# Side-chain replacements in a minibinder for TATA-box-binding protein

The target is the TATA-box-binding protein of Candidatus Bathyarchaeota archaeon.

Target sequence: MKLLREEGFIIKNLPDIIVQNMVSSADIGGKVDLEAGFDVLDNVMYEPGQFPGLIYRMAEPKVVMLLFASGKFVITGAKNEEQIYEAVEKINEILWEHDLIY

Starting binder: PPSPEEVKEEAKELLKKLRELLKRIREKGSLSKEDLKEILEVWERVNSIINYMEPEMRSKVRAALRKIKDFMAEREDEVVEGLVEIFREQ

All structures and outcomes here are predictions from a model, and real binding may differ.

## Glutamate 76 to aspartate, leucine 83 to histidine

In the starting template, binder Glu76 and Leu83 touch target Phe68, and Glu76 hydrogen-bonds to target Ser70. What happens when both change?

The mutant is expected to be a much weaker binder, with no reliable placement on the target. Shorter reach at 76 or added polarity at 83 could be responsible.

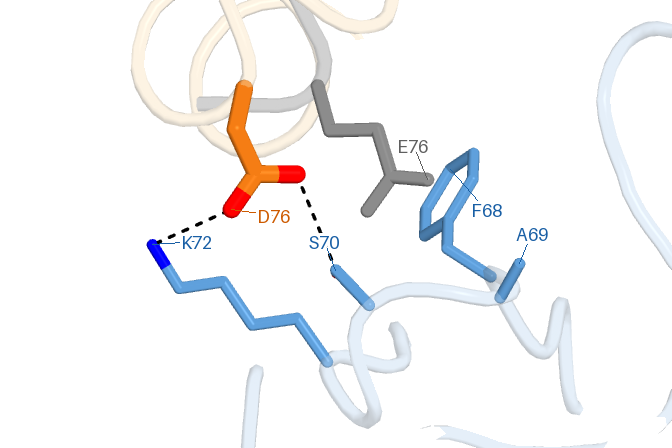
Glutamate 76 (old side chain, gray) to aspartate (new, orange), with target Phe68, Ser70 and Lys72 in blue. These views use one predicted model apiece and draw its polar contacts as dashes; the discussion ignores those that don't recur across predictions.

## Aspartate 77 to glutamate

Binder Asp77 forms a salt bridge with target Lys72. How does a longer acid compare?

By the model, this mutant is less likely to bind. Glu77 makes no lasting contact, although binder Val80 now meets Lys72. The charge apparently needs precise positioning.

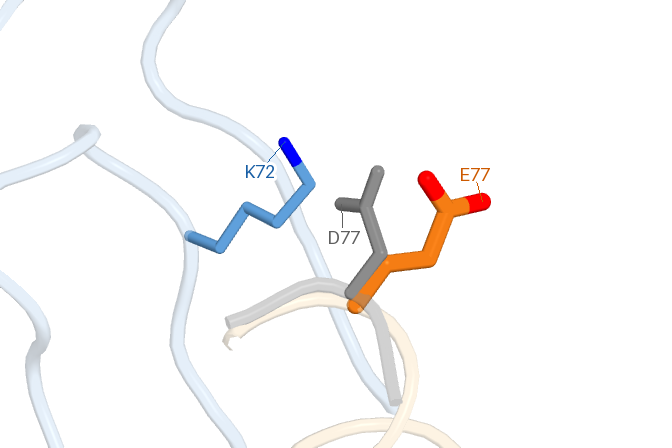
Aspartate 77 to glutamate, beside target Lys72.

## Asparagine 47 to serine, methionine 72 to valine

Binder Asn47 grazes target Gln50, while binder Met72 rests on target Phe51 and Pro52. What do smaller residues do?

A weaker binder is expected. Ser47 hydrogen-bonds to Gln50, but Val72 reaches only Pro52, and binder Lys69 loses target Pro48, Gln50 and Phe51. The lost packing may outweigh the new bond.

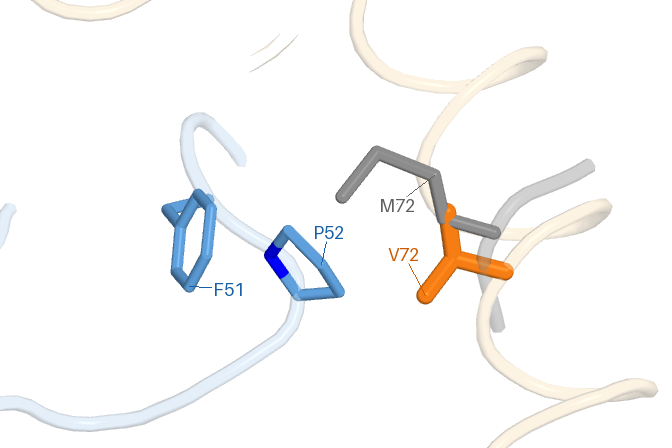
Methionine 72 to valine, with target Phe51 and Pro52.

## Aspartate 77 to glutamate, valine 84 to tyrosine

Binder Asp77 pairs with target Lys72, and binder Val84 lies against target Val23 and Val74. What if both grow?

The model makes binding much less likely. Glu77 touches Lys72 without a salt bridge, Tyr84 trades Val74 for target Ser24, and binder Arg88 loses its hydrogen bond to Val23. The ring may be too bulky for this strand surface, though Glu77 is already unfavorable alone.

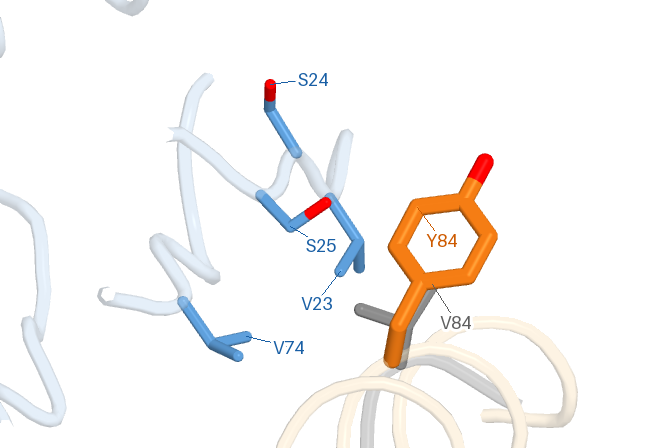
Valine 84 to tyrosine, near target Val23, Ser24 and Val74.

## Lysine 69 to aspartate, valine 80 to alanine

Binder Lys69 lies along the target loop from Pro48 to Pro52, and binder Val80 contacts target Phe68 and Val74. How does this mutant fare?

It is expected to bind far more weakly, and its position becomes uncertain. Both replacements remove hydrocarbon that probably supports packing, and one also reverses a charge.

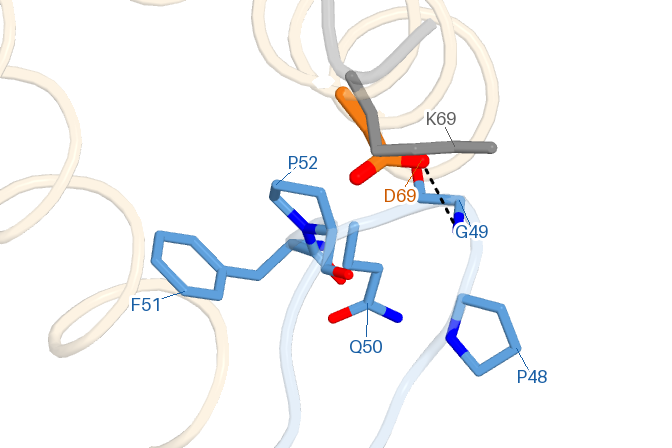
Lysine 69 to aspartate, along target Pro48 to Pro52.

## Glutamate 76 to tyrosine, phenylalanine 87 to tryptophan

Binder Glu76 meets target Phe68 and Ser70. Binder Phe87 covers target Val23, Leu66, Val74 and Thr76, with a backbone hydrogen bond to target Asn21. What do large rings do here?

Binding is much less likely, by the model, which finds no dependable arrangement. Loss of the Ser70 bond or crowding around Trp87 might explain it.

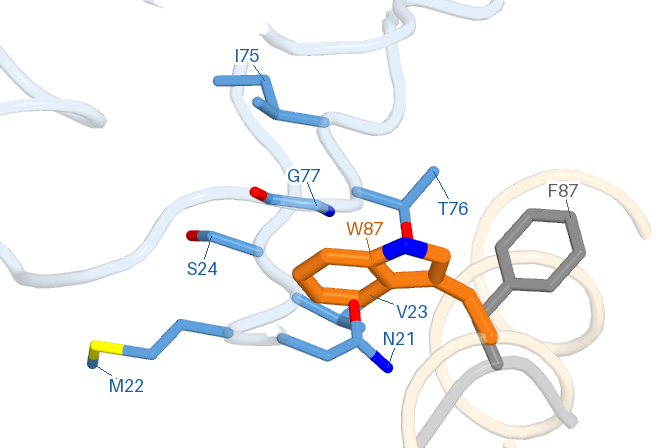
Phenylalanine 87 to tryptophan, overlaid on the template's pose, near target Asn21, Val23 and Thr76.

## Glutamate 76 to asparagine

Binder Glu76 leans on target Phe68 while bonding to target Ser70. What follows from replacing it alone?

The expectation is a much weaker binder, again without a settled position. Asparagine can form hydrogen bonds too, so glutamate's length, charge or both seem to matter.

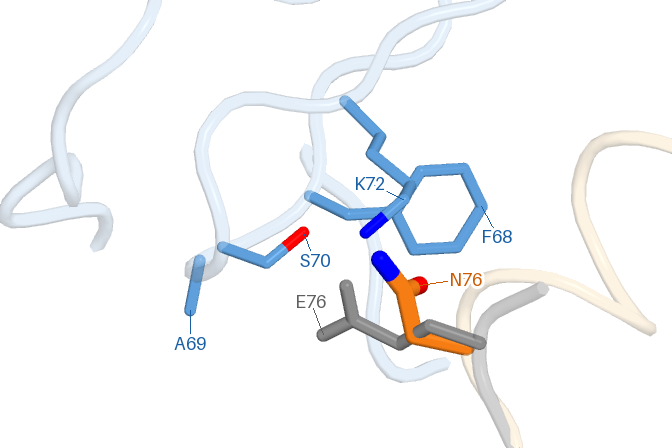
Glutamate 76 to asparagine, overlaid on the template's pose, near target Phe68 and Ser70.

## Arginine 62 to leucine, valine 79 to leucine

Binder Arg62 has no consistent target contact, and binder Val79 touches target Phe68. What is the effect of two leucines?

This mutant is expected to be a stronger binder and becomes the template. Leu79 spans target Pro52 and Phe68, and Leu62 brushes target Gln50, although binder Met72 loses target Phe51. Bridging loop and strand plausibly helps, but neither replacement is tested alone.

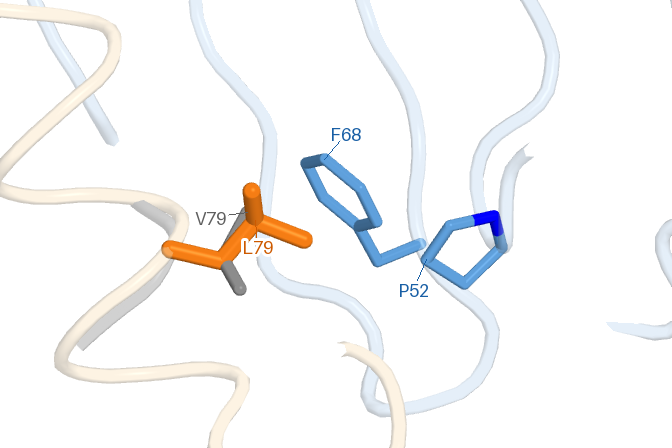
Valine 79 to leucine, with target Pro52 and Phe68.

## Glutamate 76 to phenylalanine, arginine 88 to histidine

Binder Glu76 engages target Phe68 and Ser70, while binder Arg88 touches target Val23 and hydrogen-bonds to its backbone. What if both become rings?

By the model, the mutant is far less likely to bind and cannot be placed reliably. Phenylalanine's side chain cannot keep the Ser70 bond, and histidine may fall short of Val23.

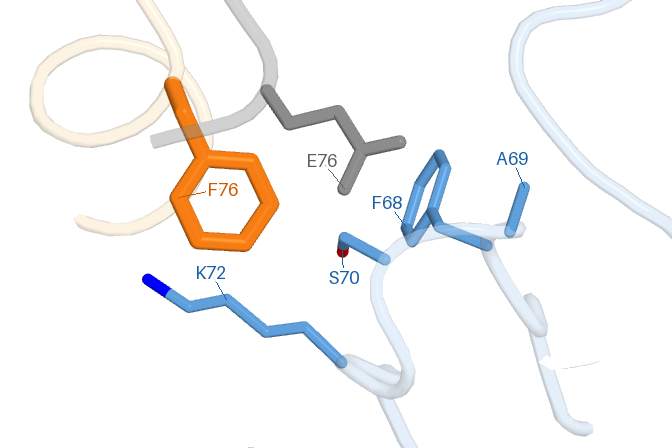
Glutamate 76 to phenylalanine, near target Phe68 and Ser70.

## Lysine 69 to tyrosine, phenylalanine 87 to tyrosine

In this template, binder Lys69 lines the target loop and hydrogen-bonds to its backbone at Pro48. Binder Phe87 covers target Val23, Leu66, Val74 and Thr76. How do tyrosines compare?

They are expected to give a much weaker binder. Tyr69 keeps the loop packing without the hydrogen bond, while Tyr87 gains a backbone bond to target Asn21 but loses Val74. Either loss could matter.

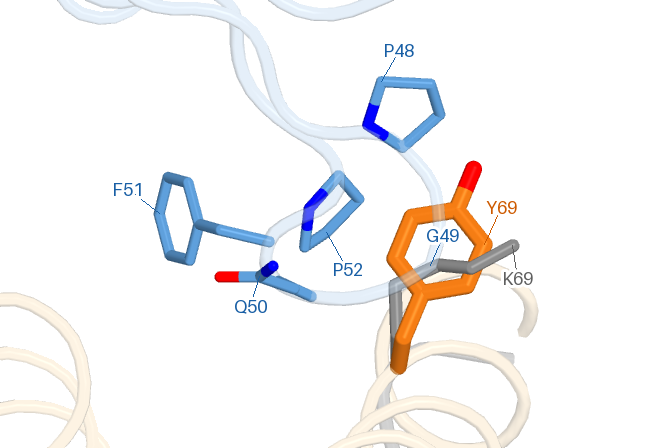
Lysine 69 to tyrosine, along target Pro48 to Pro52.

## Leucine 79 to arginine, arginine 88 to isoleucine

Binder Leu79 contacts target Pro52 and Phe68, and binder Arg88 bonds to target Val23. What happens when charged and nonpolar side chains trade places?

Binding becomes far less likely in the model, and no convincing complex emerges. Arg79 would put a charge against nonpolar surface, and Ile88 has no side-chain donor for the Val23 backbone, so both are plausible causes.

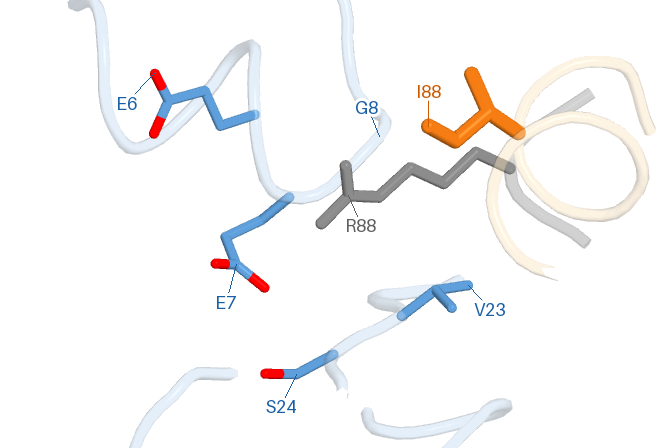
Arginine 88 to isoleucine, overlaid on the template's pose, near target Val23 and Ser24.

## Alanine 73 to glutamate

Binder Ala73 only just reaches target Pro52. What does a longer, charged residue change?

A stronger binder is expected, and Glu73 joins the template. It rests against Pro52, and binder Met72 regains target Phe51, while binder Val80 loses target Val74. Glutamate's methylene groups probably cover the proline ring better than a methyl does.

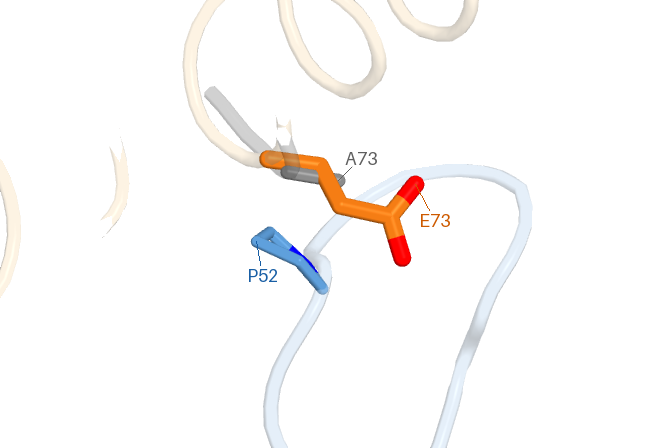
Alanine 73 to glutamate, beside target Pro52.

## Leucine 40 to phenylalanine, glutamate 73 to aspartate

Binder Leu40 skims target Phe51, and binder Glu73 sits on target Pro52. What if one grows and the other shrinks?

The mutant is much less likely to bind, by the model. Phe40 meets Phe51, but Asp73 scarcely reaches Pro52, and binder Trp43 and Leu62 lose target Ile55 and Gln50, respectively. The ring may displace its neighbors, or the acid may be too short.

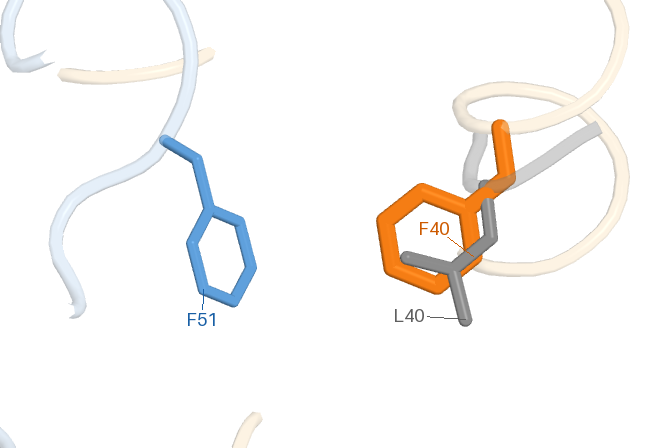
Leucine 40 to phenylalanine, beside target Phe51.

## Arginine 66 to leucine, glutamate 73 to leucine

Binder Arg66 lightly touches target Gly49, and binder Glu73 contacts target Pro52. What comes of removing both charges?

The result is expected to be a far weaker binder. Yet Leu66 lies against Gly49 and Leu73 against Pro52, so the contacts do not explain the decline.

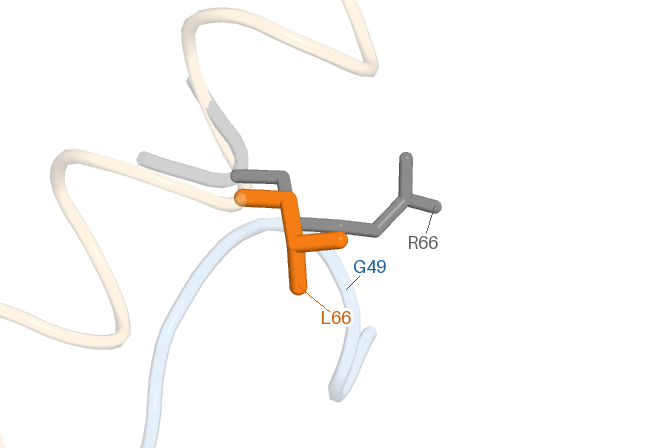
Arginine 66 to leucine, beside target Gly49.

## Arginine 66 to phenylalanine, glutamate 76 to alanine

Binder Arg66 grazes target Gly49, while binder Glu76 holds target Phe68 and Ser70. How does this nonpolar pair perform?

The model finds binding much less likely and gives no trustworthy placement. Losing Glu76 may suffice, as the asparagine mutant suggests, although Phe66 could contribute.

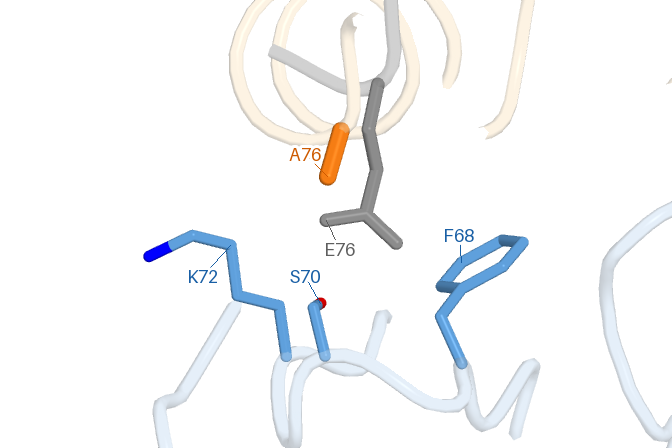
Glutamate 76 to alanine, near target Phe68, Ser70 and Lys72.

## Asparagine 47 to arginine, leucine 65 to methionine

Binder Asn47 brushes target Gln50, and binder Leu65 rests against it. What do longer, flexible side chains bring?

The mutant is expected to be a stronger binder, and both replacements are kept. Arg47 reaches target Met45, while Met65 stays on Gln50. Wider coverage of the loop may be the reason, though the two effects cannot be separated.

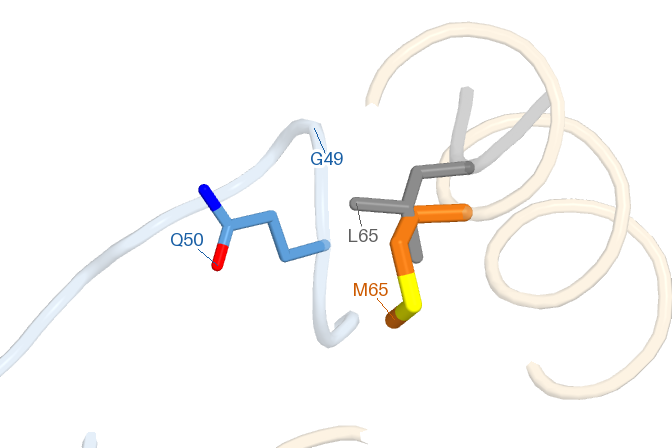
Leucine 65 to methionine, with target Gly49 and Gln50.

## What the predictions favor

The best design carries Arg47, Leu62, Met65, Glu73 and Leu79. Its interface is confidently modelled, and it is expected to be a much stronger binder than the start.

Final binder: PPSPEEVKEEAKELLKKLRELLKRIREKGSLSKEDLKEILEVWERVRSIINYMEPEMRSKVLAAMRKIKDFMEEREDELVEGLVEIFREQ

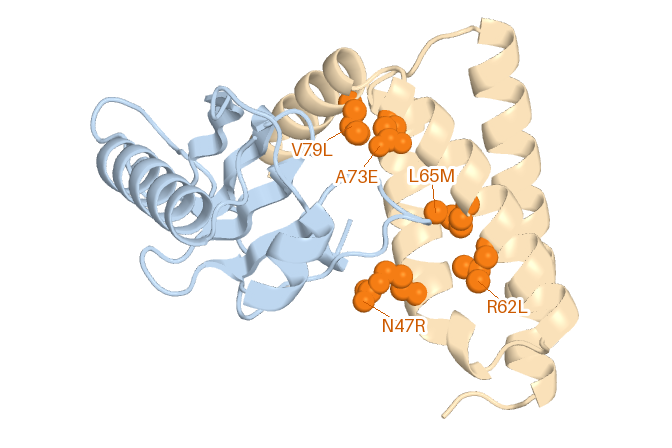
The final complex, with the target pale blue, the binder pale orange and side chains that differ from the start as orange spheres.

Against the target's strands, the predictions favor a nonpolar face on the binder's fourth helix: Val80, Leu83, Val84 and Phe87 together cover target Val23, Leu66, Phe68 and Val74. Polar side chains of suitable reach flank that face, with binder Glu76 bonding to target Ser70, binder Asp77 to target Lys72, and binder Arg88 to the backbone of target Val23.

Around the target loop from Met45 to Pro52, they favor side chains long enough to lie across it, including binder Trp43, Arg47, Met65, Lys69, Met72 and Glu73. Binder Leu79 links the loop and strand surfaces.

The clearest things to avoid are replacing binder Glu76 and lengthening binder Asp77. Paired replacements also argue, less directly, against larger rings at binder positions 84 and 87, shorter residues at 69, 72 and 73, and a charge at 79.